# Substitutions in a nanobody against a YchJ family protein

The target was a YchJ family protein from uncultured Ilyobacter sp.

Target sequence: MTVCPCKSGKKYEECCKKYIKGTLLPPTAELLMRSRYTAYTIGDIDYILETHDPETVSDISRDTVLAWSESSKWQGLEIVNIKSGKVRDKKGIVEFKVYYTVEEKNQVHHERSQFIKTKGRWYYHGWAK

Starting nanobody, numbered sequentially along the chain: QVQLVETGGGLVQTGGSLRLSCKASGRTDGIFLVGWFRQAPGKERDFVAKITALKGETTYADSVKGRFTISRDNASNMVYLLMNNLKPEDTAVYYCAAYSPDPELKRFPPAKEYWGQGTQVTVSS

Co-folded model of the target and the binder:
Amino acid sequence: MTVCPCKSGKKYEECCKKYIKGTLLPPTAELLMRSRYTAYTIGDIDYILETHDPETVSDISRDTVLAWSESSKWQGLEIVNIKSGKVRDKKGIVEFKVYYTVEEKNQVHHERSQFIKTKGRWYYHGWAK
Amino acid sequence: QVQLVETGGGLVQTGGSLRLSCKASGRTDGIFLVGWFRQAPGKERDFVAKITALKGETTYADSVKGRFTISRDNASNMVYLLMNNLKPEDTAVYYCAAYSPDPELKRFPPAKEYWGQGTQVTVSS
Repeated sequence: MTVCPCKSGKKYEECCKKYIKGTLLPPTAELLMRSRYTAYTIGDIDYILETHDPETVSDISRDTVLAWSESSKWQGLEIVNIKSGKVRDKKGIVEFKVYYTVEEKNQVHHERSQFIKTKGRWYYHGWAK
Repeated sequence: QVQLVETGGGLVQTGGSLRLSCKASGRTDGIFLVGWFRQAPGKERDFVAKITALKGETTYADSVKGRFTISRDNASNMVYLLMNNLKPEDTAVYYCAAYSPDPELKRFPPAKEYWGQGTQVTVSS
């Protein structure tokens, strides 16, 4: 019954839940991005850290991610553009906007992000140049 | 851009009380959350308590609930940790941490954490 927070138009159980719960791996960079956004909205910090590229994960802290997740009123995700990142690709770029409120101030986070696939699993790597 | 200084640590007997203070200075207007953490020798830093900047909503670690109270004074940029009924297990260096947006960061979340230098709390038997 619950609509997925990622704004795909699908129910949570038919969209991001299976990836967050680990039943299936996201097959594309876009689906990984959608699942990571949803994980932020529900406070699943383990999923965020587990899907972050090990080579860049040292750039973030668990406490900062938790502080952000809990302090934000999440309003939505918009996928702006996708370059590669399909099932057979090893790299992809997803450009997205996240809408949220922190301390009653409306915010838009706009990012063009590099994703990489290692040993069959997609990871968030960081901002694309 | 944000500096945090903890004060109020010291030596106290089991059952005693202390009040820790955290003074924030610099660009403090963006801080949305302040927390207290502690680190005993040879252990990892553990969460103690946190408070939100606007609404003052508080969260505590289970081990300190009912004994510790976090509070804030926005006018002075001070956050306090009142520690009652102290136990030897509370012995640690206590750190204040603040979380603020940083739009110059090229990552999500676009937030930065700041830490003080810590203040020692020692609870004797």

All structures and effects on binding described here were computed by a prediction model, not measured in a laboratory.

## Trial 1: R107E

R107E was predicted to be harmful relative to the starting design, which remained the incumbent. In the binder's CDR3, R107 had hydrogen-bonded to the backbone of target D59. The variant could not be placed reliably, but an acidic side chain so near that aspartate may have been repelled.

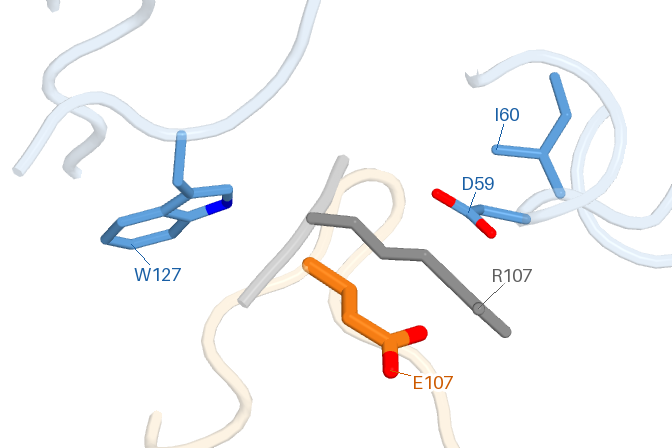
R107E is shown near target D59, I60 and W127, with the old side chain gray, the new one orange and target residues blue. Dashes in these pictures mark polar contacts in a single prediction; the description keeps to bonds found in a majority of the models.

## Trial 2: R107M + E113I

R107M + E113I was also predicted to be harmful, and its binding mode was uncertain. Binder R107 had bonded to the target D59 backbone, and binder E113, also in CDR3, to target S61 and T64. Hydrophobic side chains cannot reproduce those hydrogen bonds, although the cost of each substitution was not separated.

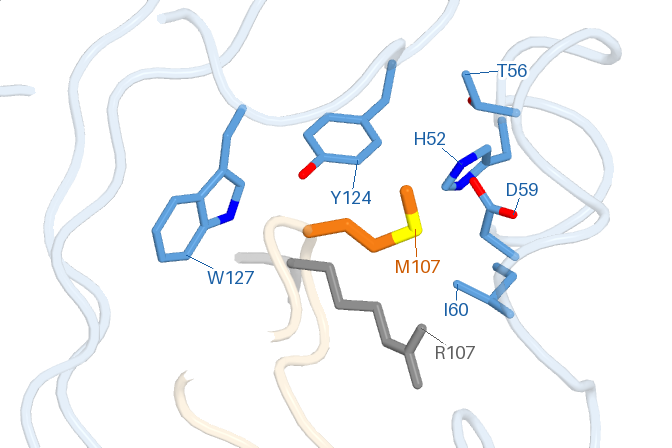
R107M is shown with target H52, T56, D59, I60, Y124 and W127.

## Trial 3: T52N + F108Y

The model predicted T52N + F108Y to be strongly harmful and gave no dependable complex. T52 in CDR2 had only grazed target E103, whereas F108 in CDR3 had packed against target Y40, W68 and H109. An added hydroxyl may fit poorly among those rings, though T52N could have contributed.

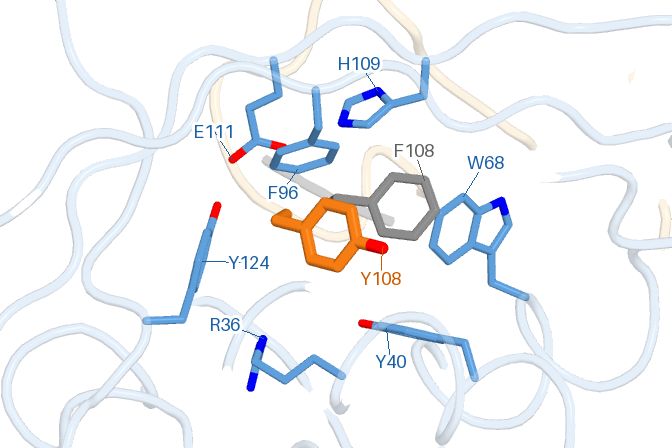
F108Y appears among target R36, Y40, W68, F96, H109, E111 and Y124.

## Trial 4: F32L + K106G

F32L + K106G was predicted to be very harmful. F32 in CDR1 had touched target A67, W68, S71, V102 and E103, and K106 in CDR3 had rested on target W127. Both replacements were smaller and glycine can loosen a loop, so lost packing was plausible, but the new arrangement was too uncertain to confirm it.

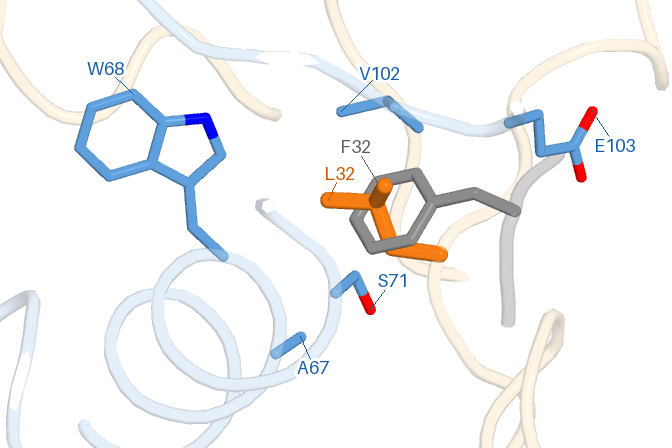
F32L is drawn with target A67, W68, S71, V102 and E103.

## Trial 5: L33D + P109W

A strongly harmful effect was predicted for L33D + P109W, which left the nanobody without a clear placement. L33 in CDR1 had contacted target A67, and P109 in CDR3 had nestled against target Y40, V65 and W68. Either a charge at a nonpolar contact or a bulky ring in place of a compact proline could have been responsible.

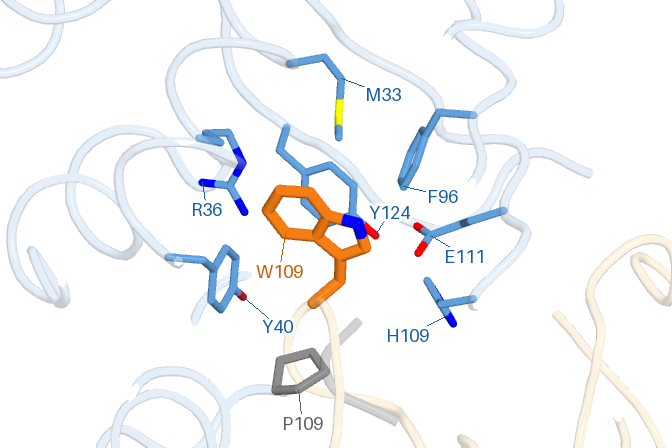
P109W is shown with target M33, R36, Y40, F96, H109, E111 and Y124.

## Trial 6: R107Y + F108I

R107Y + F108I was predicted to be harmful. The binder gave up the arginine that bonded to target D59 and the ring that met target Y40, W68 and H109. Branched isoleucine may match that aromatic surface less well, although no reliable structure was available to check this.

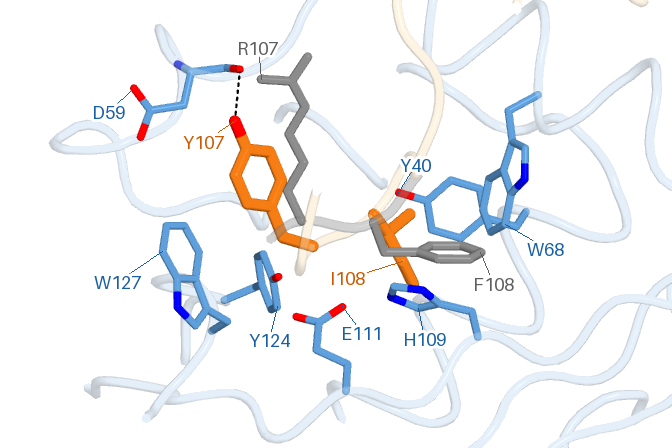
F108I and R107Y appear with target Y40, D59, W68, H109, E111, Y124 and W127.

## Trial 7: L54W + P110V

The model rated L54W + P110V harmful and left its contacts unresolved. L54 in CDR2 had lain against target E103 and E104, with a backbone hydrogen bond to the former, while P110 in CDR3 had touched target W68 and H109. Added bulk in one loop or lost rigidity in the other could have disturbed the fit.

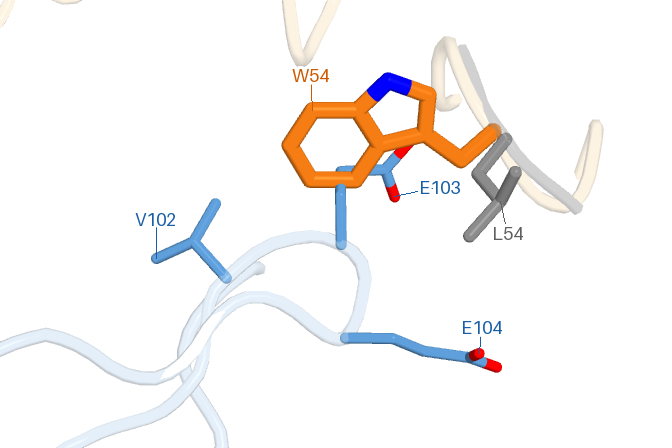
L54W, laid onto the incumbent's pose, is shown with target V102, E103 and E104.

## Trial 8: P109V + P110Y

P109V + P110Y was predicted to be highly harmful, with no trustworthy bound arrangement. Between them, the two CDR3 prolines had contacted target Y40, V65, W68 and H109. Because proline restricts the backbone, the pair may also have held the neighbouring binder F108 in position.

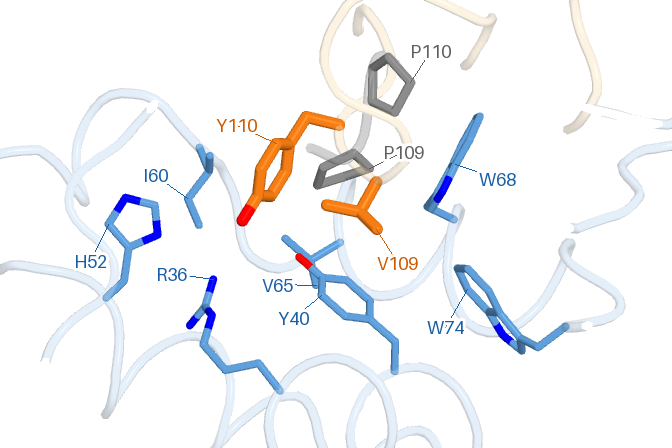
P109V and P110Y, laid onto the incumbent's pose, appear with target R36, Y40, H52, I60, V65, W68 and W74.

## Trial 9: F32Y + P109W

For F32Y + P109W, the predicted effect was strongly harmful and the geometry uncertain. Binder F32, which had spanned target residues including W68 and V102, gained a hydroxyl, and binder P109 was again enlarged beside target Y40 and V65. Two large losses involving P109W suggested that tryptophan did not suit this site, though neither trial isolated it.

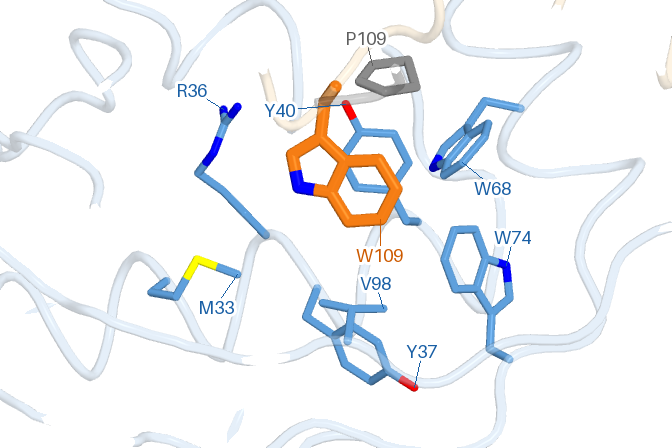
P109W is drawn with target M33, R36, Y37, Y40, W68, W74 and V98.

## Trial 10: F32W

F32W alone was predicted to be harmful. The binder's phenyl ring had bridged the target helix carrying A67, W68 and S71 and the strand carrying V102. The new contacts could not be established, but the larger indole may have been too wide for that space.

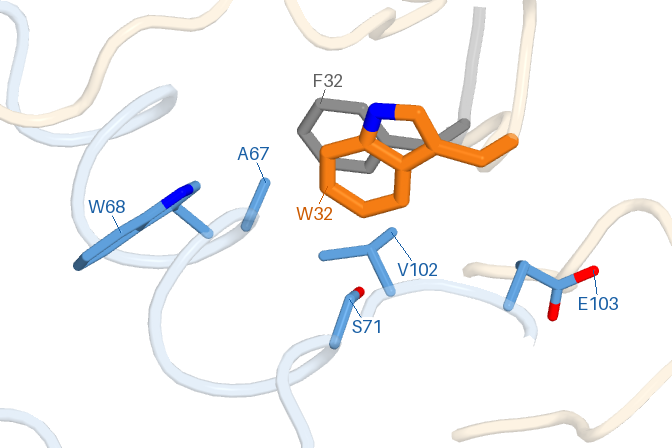
F32W is shown beside target A67, W68, S71, V102 and E103.

## Trial 11: F32L

On its own, F32L was predicted to be harmful and yielded no convincing complex. Leucine probably could not cover the surface from target A67 to V102 as the flat ring had. The loss was smaller than in trial 4, suggesting that binder K106G had added to the damage there.

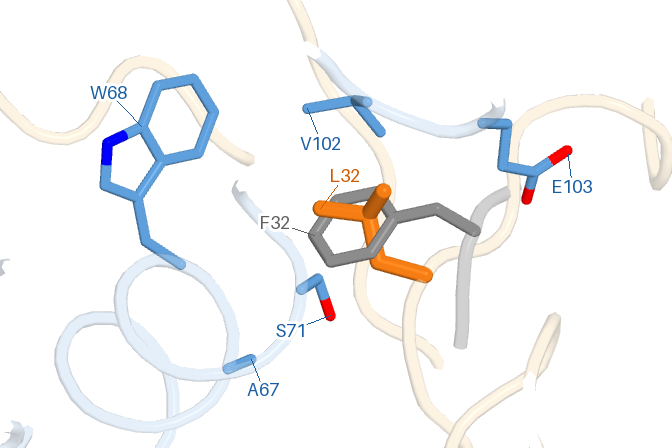
F32L is shown beside target A67, W68, S71, V102 and E103.

## Trial 12: L33Y

L33Y was predicted to be strongly harmful. Binder L33 had touched only target A67, whose small side chain allows close approach to the helix. Tyrosine may have obstructed that approach, although its position was not reliably modelled.

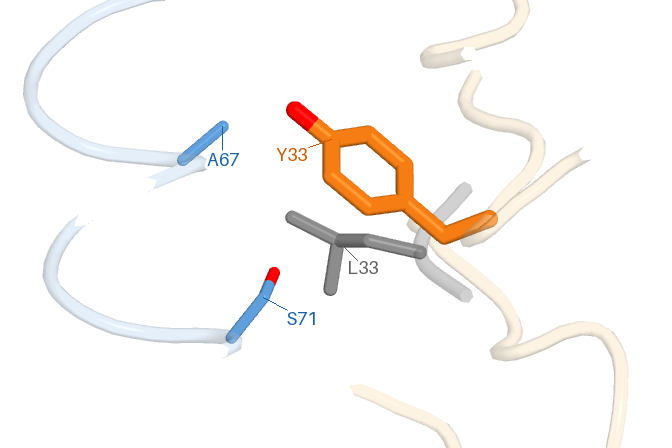
L33Y appears with target A67 and S71.

## Trial 13: L33F + L105V

The model predicted L33F + L105V to be harmful, without settling on a binding mode. Binder L33 had packed against target A67, while L105 in CDR3 had merely brushed target W127. The result was consistent with limited room for a ring at binder position 33, though L105V was not tested separately.

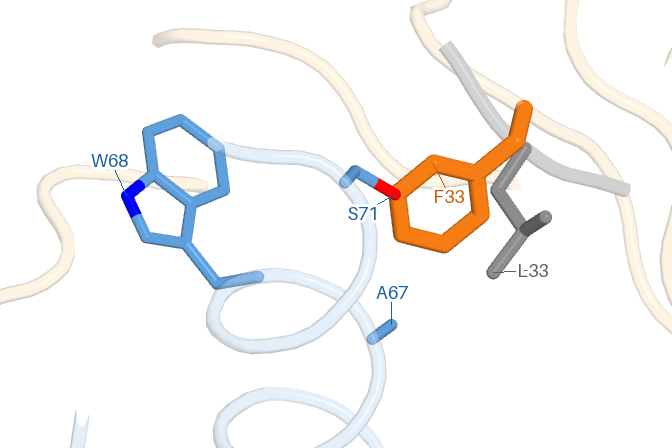
L33F appears with target A67, W68 and S71.

## Trial 14: A111V

A111V was predicted to be strongly helpful, and the variant became the incumbent. In CDR3, A111 had touched only target W68, whereas valine reached both T64 and W68, one helical turn apart. Binder R107 also gained packing against target D59, as did binder F108 against target E111. The two extra methyl groups probably filled a gap along the helix and seated the loop more closely.

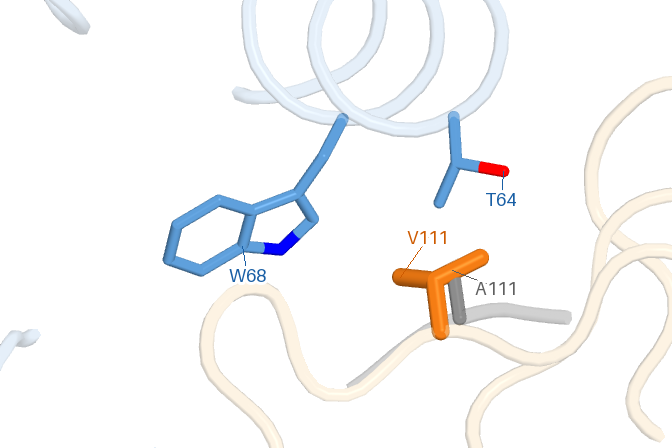
A111V is shown with target T64 and W68.

## Trial 15: Y99E + F108Q

Against the incumbent carrying A111V, Y99E + F108Q was predicted to be harmful and was dropped. Y99 in CDR3 had packed against target T64 and A67; glutamate instead touched target D63 and T64, bringing two negative charges together. Binder F108 had contacted target M33, Y40, W68, F96, H109, E111 and Y124. Glutamine kept only the packing with target Y40 and Y124, while hydrogen-bonding to target R36 and E111.

Elsewhere, binder K50 switched its salt bridge from target E70 to D63, binder D29 formed one with target K105, and binder T52 met target E70. Binder F37 lost target D63, and binder L54 lost its backbone bond to target E103. The new polar contacts apparently did not offset the lost packing and charge repulsion.

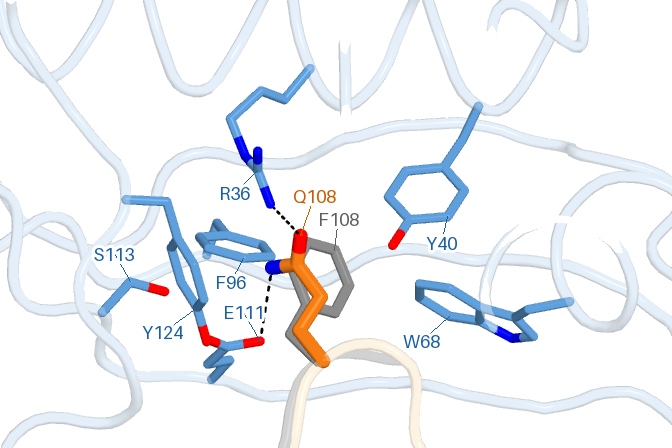
F108Q is drawn among target R36, Y40, W68, F96, E111, S113 and Y124.

## Trial 16: K106R + R107Q

A helpful effect was predicted for K106R + R107Q, and both substitutions joined A111V in the incumbent. Binder R106 rested on target W127, as lysine had. Binder Q107 packed against target I60, giving up the arginine's contacts with target D59 and a backbone hydrogen bond to target W127. Those bonds therefore seemed dispensable in this setting, but the contacts did not reveal which substitution produced the gain.

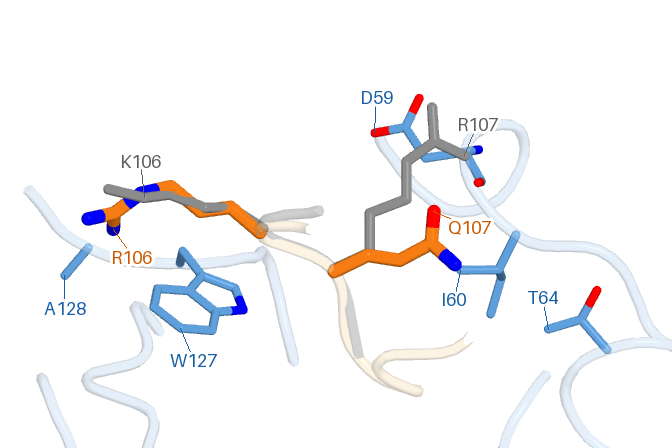
K106R and R107Q are shown with target D59, I60, T64, W127 and A128.

## Trial 17: L54F + P110I

L54F + P110I was predicted to be very harmful, so the incumbent stood. Binder L54 had contacted target E103 and E104, and binder P110 target W68 and H109; the variant's contacts were indeterminate. As in trial 7, an aromatic residue at position 54 accompanied a branched one at 110, so CDR2 crowding could not be distinguished from a change in CDR3 shape.

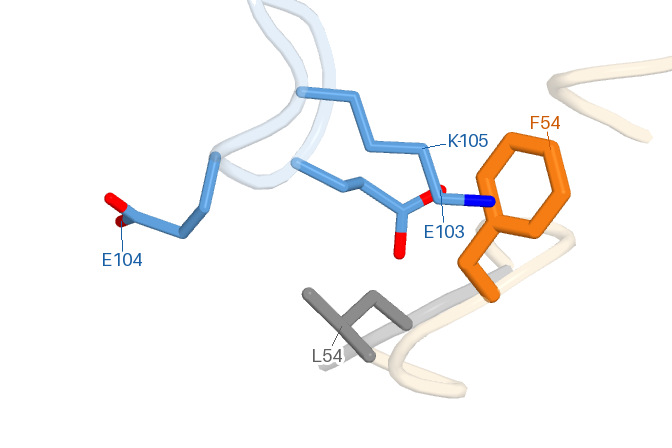
L54F appears with target E103, E104 and K105.

## Trial 18: K55S + P101L

K55S + P101L was predicted to be helpful, and both substitutions were kept. In CDR2, K55 had sat near the like-charged target K73; serine removed that pairing and made backbone and side-chain hydrogen bonds to target E103. In CDR3, P101 had lacked a consistent contact, whereas leucine packed against target V102 and Q107. Binder F32 lost contact with target E103, and binder L54 with target E104. Charge relief, hydrogen bonding and added packing may each have helped to outweigh those losses.

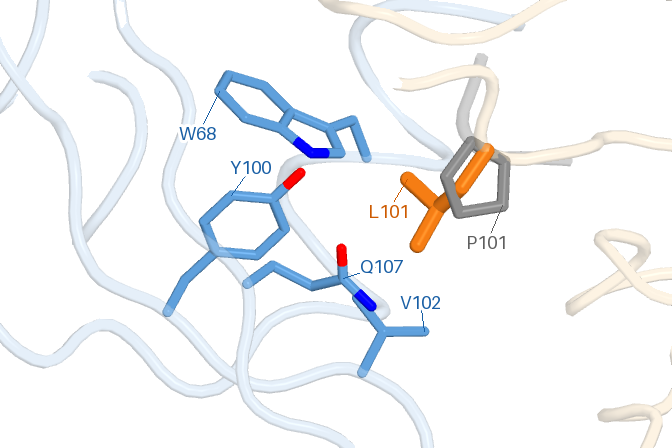
P101L is shown with target W68, Y100, V102 and Q107.

## The resulting design

The best design carried K55S + P101L + K106R + R107Q + A111V. Together these substitutions were predicted to be strongly helpful relative to the start, and the interface was modelled with confidence.

Final sequence: QVQLVETGGGLVQTGGSLRLSCKASGRTDGIFLVGWFRQAPGKERDFVAKITALSGETTYADSVKGRFTISRDNASNMVYLLMNNLKPEDTAVYYCAAYSLDPELRQFPPVKEYWGQGTQVTVSS

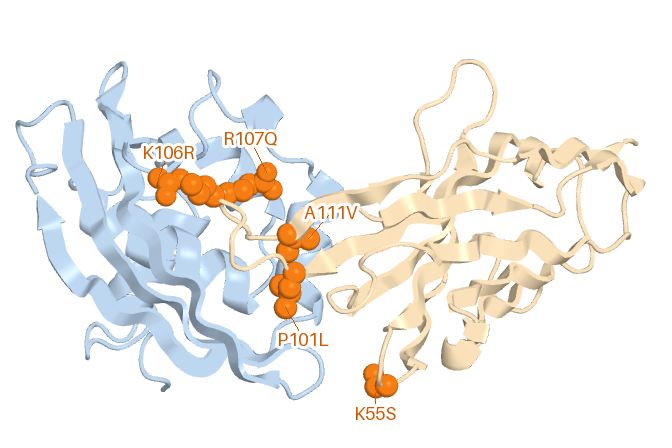
The whole final complex is shown with the target pale blue, the binder pale orange and the side chains that differ from the start as orange spheres.

## What the predictions favored

The predictions favored a closely fitted, hydrophobic CDR3 segment around target W68. Binder F108 occupied a largely aromatic site that included target Y40, F96, H109 and Y124, followed by two compact prolines and a valine against target T64 and W68. That valine, at position 111, was the only gain traced to a single substitution. In CDR1, phenylalanine at 32 and leucine at 33 were preferred to every alternative tried.

Around this core, the favored binder had serine at 55 beside target E103, leucine at 101 against target V102, arginine at 106 on target W127 and glutamine at 107 against target I60, all supported only as pairs. It retained the hydrogen bonds from binder E113 to target S61 and T64, the salt bridge from binder K50 to target E70, and the packing of binder Y99 along the target helix.

The predictions argued most directly against leucine or tryptophan at binder position 32 and tyrosine at 33. Paired substitutions also suggested avoiding replacement of binder F108, P109 or P110, aromatic residues at 54, glycine at 106, and acidic side chains facing target A67 or D63. An acid at binder position 107, near target D59, was disfavored even on its own.